# Mutating a minibinder against a Cellulomonas SCP2 domain-containing protein

The target was an SCP2 domain-containing protein from an unclassified Cellulomonas, possibly just one domain of it.

Target sequence: MSVSAVGTRGWAARPWQSKASVSVQSSRLTAARMVELAVEASRHVQDDRGWVAVRDRGAMRVDLRIRDMVRDDGAEVMQFHVEMALGAGRVTARSSVDSFQVKESGLAGLVSAGNKKILGYSAYERYMEVFGALVSADDPAAQVSFTSGK

Starting binder: MAKMSEEEIERIWNRLQADYDAFERRLARAKKEGDPELVEIGKRRLKSFEFYKKIYEKLKKQLKA

Computed backbone of the complex, before any changes:
């Protein structure tokens, strides 16, 4: 069992993969459309590298989870969300990891906390890329930023 | 924050292509062993890859417009 709700005091110790994010901003798309695209992106990350699925869909937020189809026969290894905000005539959307599990290895003590890998990251990275691409395809003027967490 | 650049789109696309090519080599080996579950996984990977190709081709076109 892992609980990954991390306050400000623990942020520096978290693996950089758990801090990774995509941020998008559009003056043409609505929050509802951003929600639709966040849901649609999950449908394109559903294979043996990771199965992304929606846990909950709100007007300004989508909660998602990732199952690791290779390691644990589909065990859930990550929860993340995409949250929308309105301001200055624009809609923004930003992803954030809510819970994760650190990948176990026999040499885990030799790797600093920040450089440890988390389960499901490949699927999360794919999700962020797909979501950014879907937003850009709908609004070619949309701004997209990927943050590595480092 | 800025629009996705042509360089960024191409970098992501090249990584997706390389990932798919590596998987195809593993799949070819598994098919010789007659594993139907791996064949089904391969179909899902191909469907995803075909979608990625379409969306990134669209993004490249939009940059040139």
């Amino acid at each position: 069992m892992s609980v990954s709700a991390v306050g400000t005091r623990g942020w520096a110790a978290r693996p950089w993969q758990s801090k990774a994010s995509v941020s998008v901003q559009s003056s043409r798309l609505t929050a509802a459309r951003m929600v639709e695209l966040a849901v649609e992106a999950s449908r394109h990350v559903q294979d043996d590298r990771g199965w992304v699925a929606v846990r909950d869909r709100g007007a300004m937020r989508v909660d998602l989870r990732i199952r690791d189809m290779v390691r644990d026969d589909g065990a859930e290894v990550m929860q993340f969300h995409v949250e929308m905000a309105l301001g200055a005539g624009r809609v923004t959307a930003r992803s954030s990891v809510d819970s994760f599990q650190v990948k176990e290895s026999g040499l885990a003590g030799l790797v600093s906390a920040g450089n440890k890998k988390i389960l499901g990251y490949s699927a999360y990275e794919r999700y962020m890329e797909v979501f950014g691409a879907l937003v850009s395809a709908d609004d070619p003027a949309a701004q997209v930023s990927f943050t590595s967490g480092k | 924050m800025a629009k996705m650049s042509e360089e960024e789109i191409e970098r992501i696309w090249n990584r997706l292509q390389a990932d798919y090519d590596a998987f195809e080599r593993r799949l070819a080996r598994a098919k010789k062993e007659g594993d139907p579950e791996l064949v089904e996984i391969g179909k899902r990977r191909l469907k995803s890859f075909e979608f990625y190709k379409k969306i990134y081709e669209k993004l490249k076109k939009q940059l040139k417009a």

Every structure and binding outcome here was computed rather than measured.

## 1. R45Q

R45Q sent computed binding sharply down. R45, on the binder's second helix, had lain against the target's D47 and R49 and formed a salt bridge with D48. With glutamine, the binder could not be placed reliably. Losing the positive charge beside two aspartates probably outweighed any relief from repulsion by R49. The starting design remained the running best.

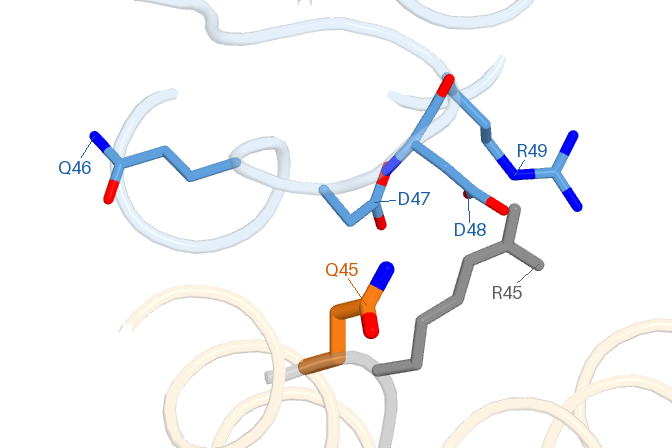
R45Q near target Q46, D47, D48 and R49, with the old side chain gray, the new one orange and target residues blue. Here and below, any dashes link polar atoms that lie close in one sampled model; the discussion ignores those that don't recur across predictions.

## 2. A2G + F23Y

A2G + F23Y was predicted to destabilize the complex severely. In the binder's N-terminal loop, G2 kept alanine's backbone hydrogen bond to target V144. On the first helix, F23 had made no lasting contact, and Y23 only grazed target D48. Binder Y52 and I55 gained contacts, but M1 lost its hydrogen bond to target Q143. This mutant alone could not show which mutation was responsible, and it was dropped.

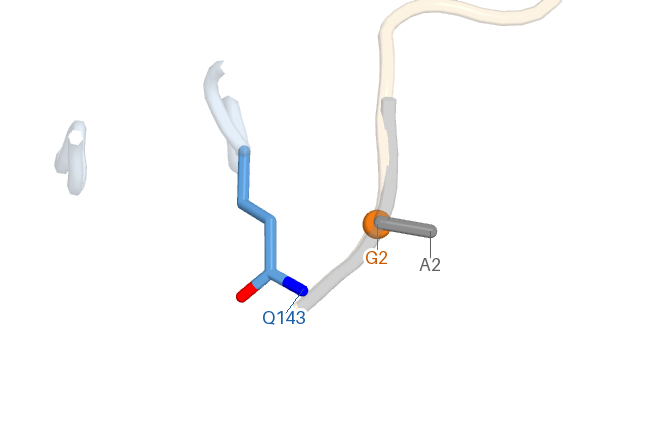
A2G beside target Q143.

## 3. M1Q + R26S

M1Q + R26S was computed to be highly unfavorable and gave no dependable binding mode. Binder M1 had nestled among target S23, V24 and Q143 through S145, whereas R26 had no persistent contact. Polar glutamine may fill that site less well than methionine, though serine could also have weakened the first helix. Neither was kept.

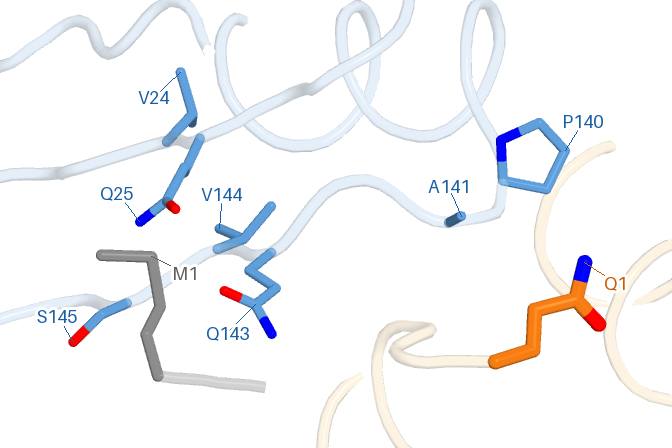
M1Q overlaid on the earlier design's pose, with target V24, Q25, P140, A141, Q143, V144 and S145.

## 4. F51H + Q62R

Computed binding fell steeply with F51H + Q62R. Both positions lie on the binder's second helix, where F51 had covered target H44, V130 and L134, and Q62 had touched P140 and hydrogen-bonded to the backbone of A137. The mutant's placement was uncertain, so the effects of a more polar ring and a longer, charged side chain could not be separated. Both were discarded.

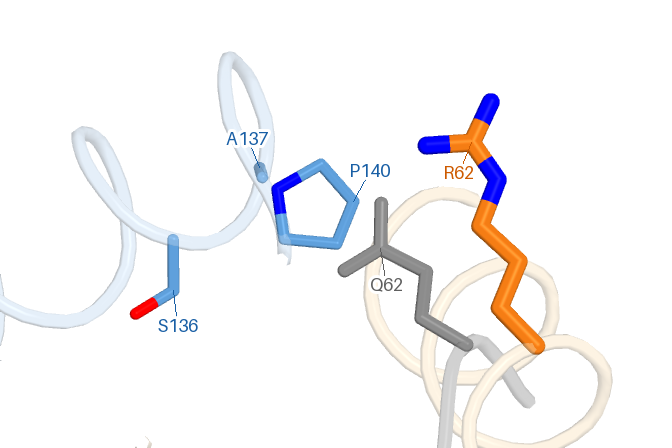
Q62R with target S136, A137 and P140.

## 5. R45E

R45E was predicted to be strongly destabilizing, leaving no trustworthy pose. It put a negative charge where the binder's arginine had paired with target D48, close to D47. Glutamate might in principle have attracted target R49, but this result and R45Q suggested that the aspartates set the preference here. R45 stayed.

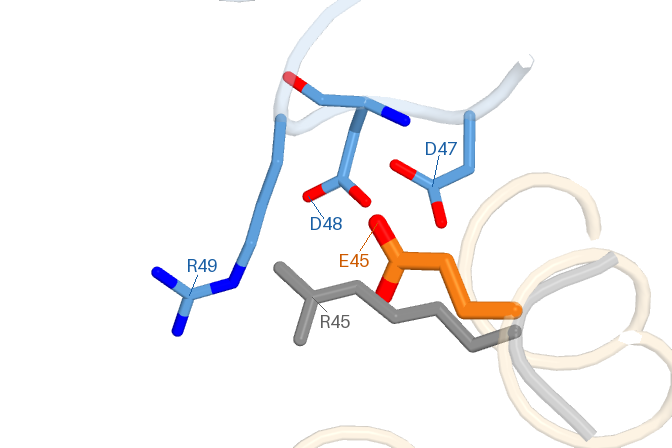
R45E superimposed on the earlier design's pose, near target D47, D48 and R49.

## 6. L59T

With L59T, computed binding dropped a long way. L59, late in the binder's second helix, had rested on target A133, S136 and A137, and the mutant had no well-defined position on the target. Such small residues leave room for a sizable nonpolar partner. Threonine, being shorter, more polar and less suited to helices, probably covered them poorly, and it was not kept.

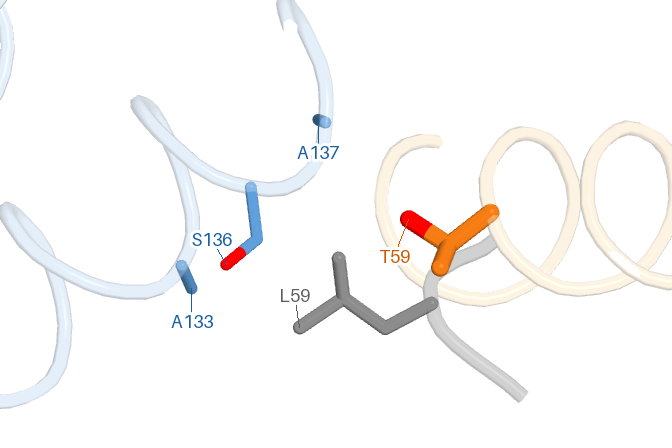
L59T facing target A133, S136 and A137.

## 7. D19P + K58P

D19P + K58P was computed to be very unfavorable. Binder D19 had formed a salt bridge with target R49, and K58 had leaned on target A137. Neither proline held a contact, and although new ones appeared elsewhere, binder L16 also lost target R126. Proline lacks the backbone NH that a helix needs, so placing one in each helix may have distorted both. The starting design stood.

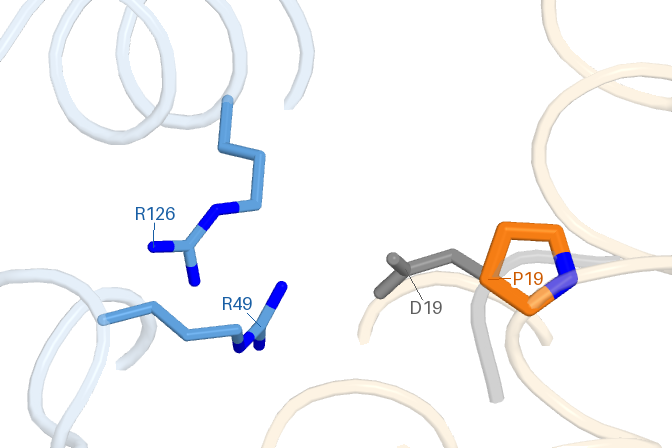
D19P with target R49 and R126.

## 8. R15M

R15M brought a large fall in computed binding. From the binder's first helix, R15 had made a salt bridge with target E129. Methionine offers a long, flexible side chain but no charge, and the mutant could not be positioned with any certainty. The ion pair was probably what mattered, and arginine was retained.

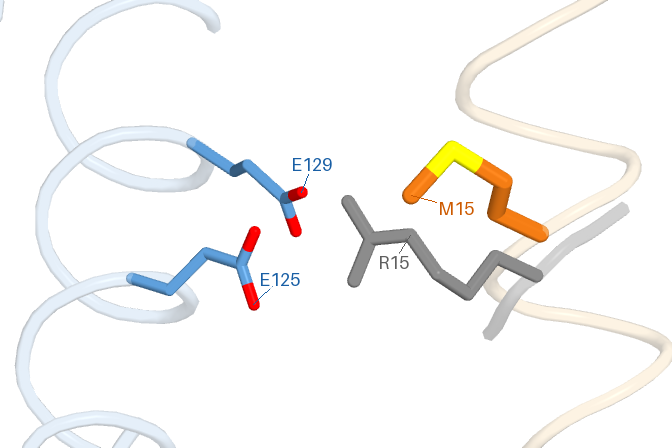
R15M near target E125 and E129.

## 9. F51E

The prediction for F51E was a greatly destabilized complex, with no reliable arrangement of the two proteins. The binder's phenyl ring had lain over target H44 and the nonpolar V130 and L134. Glutamate would cover less of that patch and be costly to shield from water, which likely explained the loss. It was dropped.

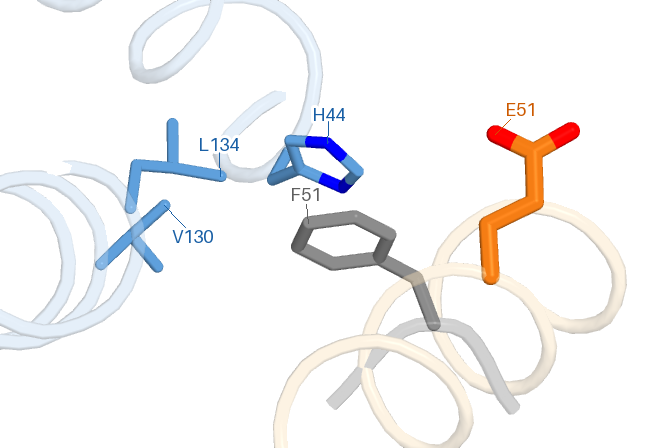
F51E facing target H44, V130 and L134.

## 10. Q62F

Q62F was also computed to be strongly unfavorable, and its binding mode was unresolved. Near the end of the binder's second helix, glutamine had touched target P140 and donated a hydrogen bond to the A137 backbone. Phenylalanine can stack against proline, but its side chain cannot make that bond and may have been too bulky here. Q62 stayed.

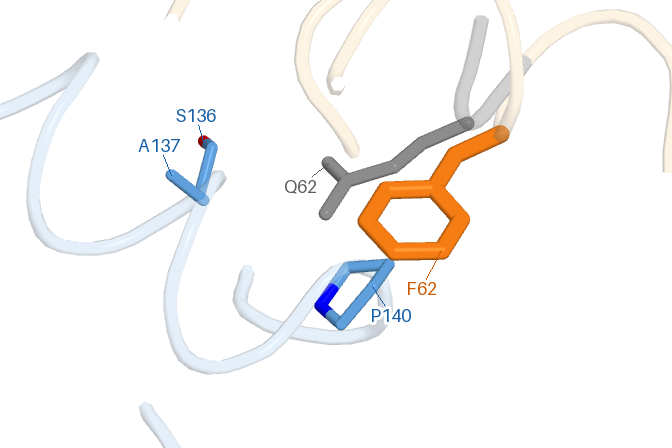
Q62F beside target S136, A137 and P140.

## 11. I55L

I55L raised computed binding. On the binder's second helix, isoleucine had contacted target A133 and A137, while leucine touched A133 and the larger L134. Binder I12 also gained a contact with target F146. Leucine branches one carbon farther from the backbone, which may have let it fit this hydrophobic surface better. The mutant became the running best.

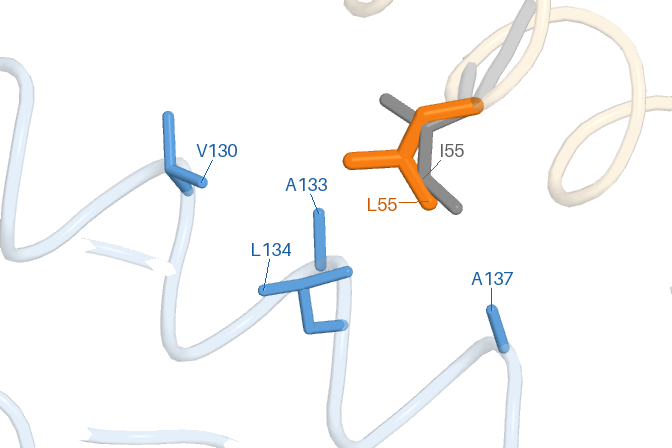
I55L among target V130, A133, L134 and A137.

## 12. R44I + R45Y

Added to the I55L design, R44I + R45Y was predicted to destabilize the complex. Binder R44 had lain against target W51, but I44 touched Q46 instead. Y45 kept the contact with target D47 and lost those with D48 and R49, including the salt bridge. Binder I12 also came away from target F146. The result fitted a preference for positive charge near this acidic loop, but the cost could not be assigned to either mutation. Both arginines were retained.

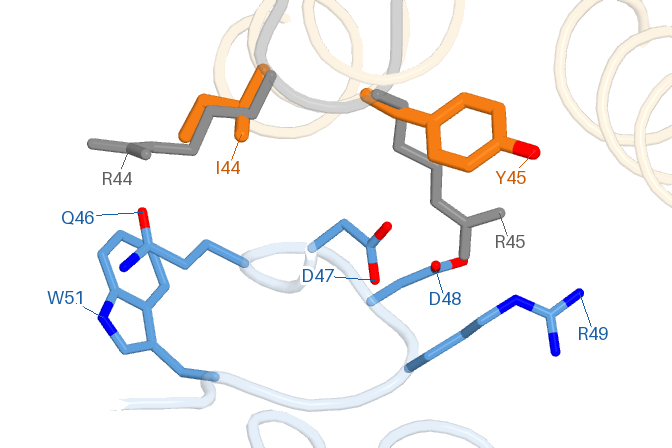
R44I + R45Y with target Q46, D47, D48, R49 and W51.

## 13. E8Q + L16I

Computed binding went up with E8Q + L16I, both on the binder's first helix. In the running best, E8 only brushed target F146, whereas Q8 settled against it. I16 kept leucine's contact with target R126, and binder Y56 gained a hydrogen bond to the backbone of target E129. A neutral amide may sit more easily than a carboxylate beside an aromatic ring, but neither mutation was tested alone. Both joined I55L in the new running best.

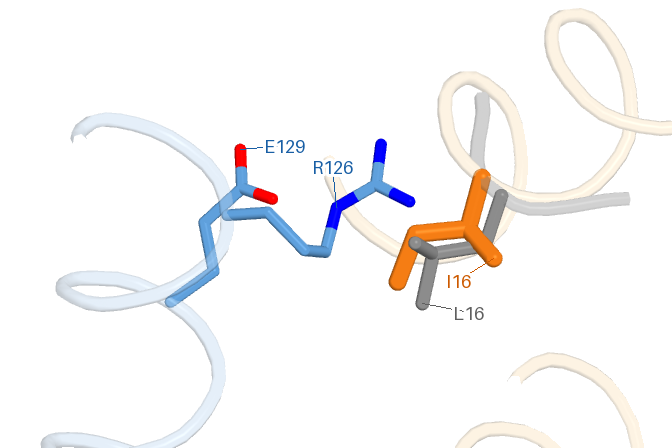
L16I near target R126 and E129.

## 14. Q62R

On its own, Q62R was computed to be highly unfavorable against the new running best. Like glutamine, arginine touched target P140 and hydrogen-bonded to the A137 backbone. The only contact lost was the distant one between binder Q8 and target F146, so the contacts did not readily explain a drop this large. Evidently the hydrogen bond alone was not enough, and glutamine was kept.

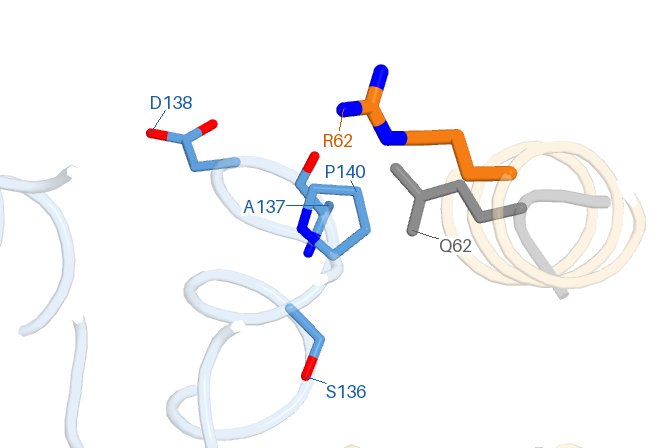
Q62R with target S136, A137, D138 and P140.

## 15. K3P

K3P left computed binding about where it was. In the binder's N-terminal loop, proline touched target A141 just as lysine had. That contact apparently needed no charge, and this loop position could accommodate proline's constrained backbone. The running best did not change.

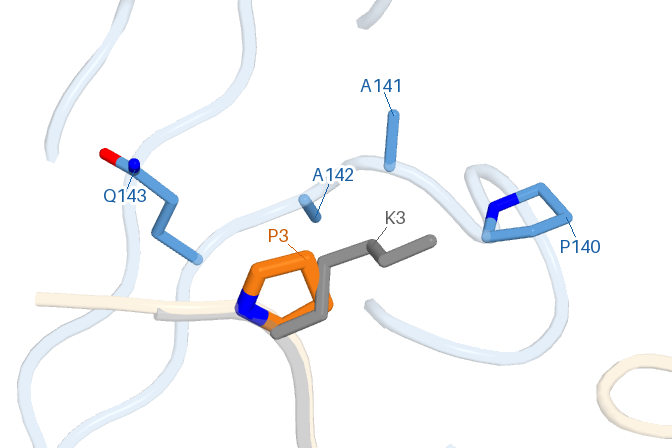
K3P alongside target P140, A141, A142 and Q143.

## 16. A2G

A2G alone was predicted to be roughly neutral. Binder M1 lost its contact with target V24, but G2 preserved the hydrogen bond to target V144, which joins two backbones and needs no side chain. This cast suspicion on F23Y, or the combination, in mutant 2, although the surrounding sequence had since changed. Alanine stayed.

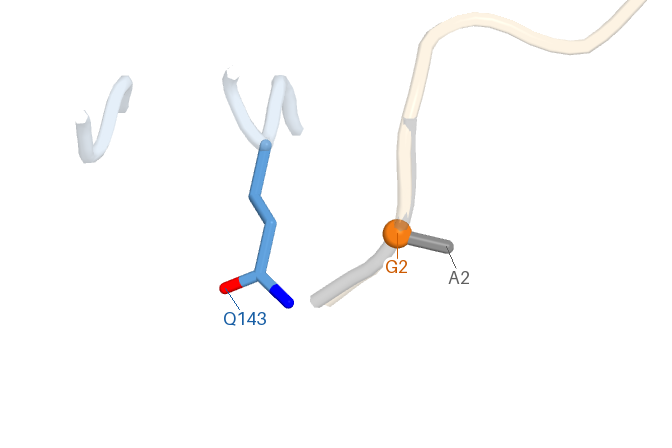
A2G next to target Q143.

## 17. F51Y

Computed binding hardly moved with F51Y. In the running best, binder F51's only steady partner was target H44, and tyrosine kept that contact without adding a hydrogen bond. Given the earlier result with glutamate, a large aromatic ring seemed to be what suited this position, with room for a hydroxyl. The mutation was not carried forward.

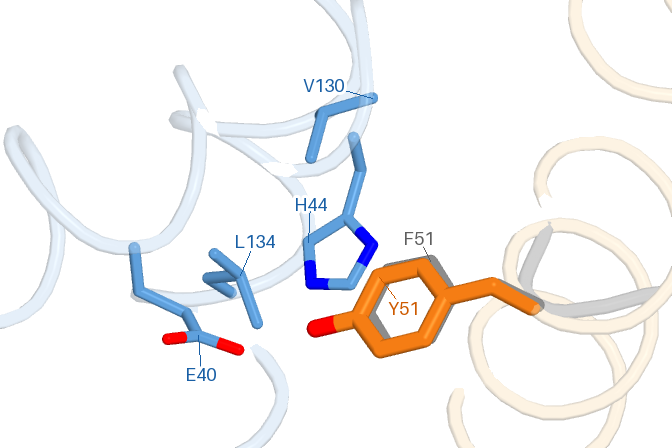
F51Y with target E40, H44, V130 and L134.

## 18. L55M

L55M was computed to be unfavorable. Methionine kept leucine's contacts with target A133 and L134 and also reached V130. However, binder Y52 lost its packing against target H44, and Y56 lost its hydrogen bond to the E129 backbone. The longer side chain may have shifted the helix at its neighbors' expense, so leucine remained.

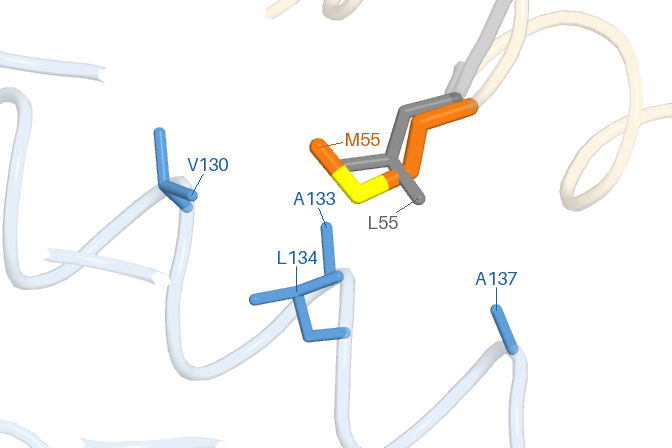
L55M among target V130, A133, L134 and A137.

## What this target wants from a binder

The best design overall was mutant 13, carrying E8Q + L16I + I55L. Its computed binding was far above that of the start, and its interface was predicted with confidence.

Final binder: MAKMSEEQIERIWNRIQADYDAFERRLARAKKEGDPELVEIGKRRLKSFEFYKKLYEKLKKQLKA

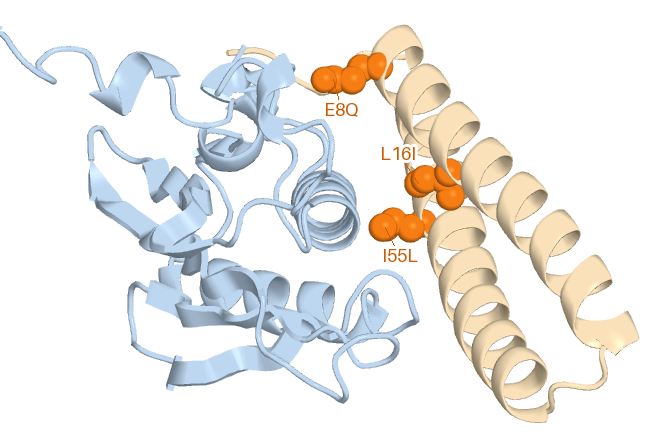
The final complex, with the target pale blue, the binder pale orange and side chains that differ from the start as orange spheres.

The predictions favored a well-fitted nonpolar face on the binder's second helix, set against target H44 and the helix spanning V130 to A137. That meant phenylalanine or tyrosine at 51, leucine at 59, and leucine over isoleucine or methionine at 55. Binder Y52 and Y56, never mutated, added hydrogen bonds to the target's backbone, as did Q62, where glutamine fared much better than arginine or phenylalanine.

Around that face, the predictions favored complementary charges: binder R15 for target E129 and binder R45 for target D48. Binder D19 supplied another salt bridge, with target R49 at the start and R126 in the final design, though it was never changed alone.

At the binder's N-terminus, the modelled interface used M1 and M4 to cover the target's Q143 to F146 strand, with a backbone hydrogen bond from position 2. Glycine at 2 and proline at 3 were each tolerated. On the first helix, Q8 and I16 were favored as a pair.

The predictions argued against removing the positive charge at 15 or 45, putting an acid at 51, shrinking 59 to a polar residue and, less conclusively, placing prolines in the helices. They also showed that touching more target residues need not help if neighboring contacts are lost.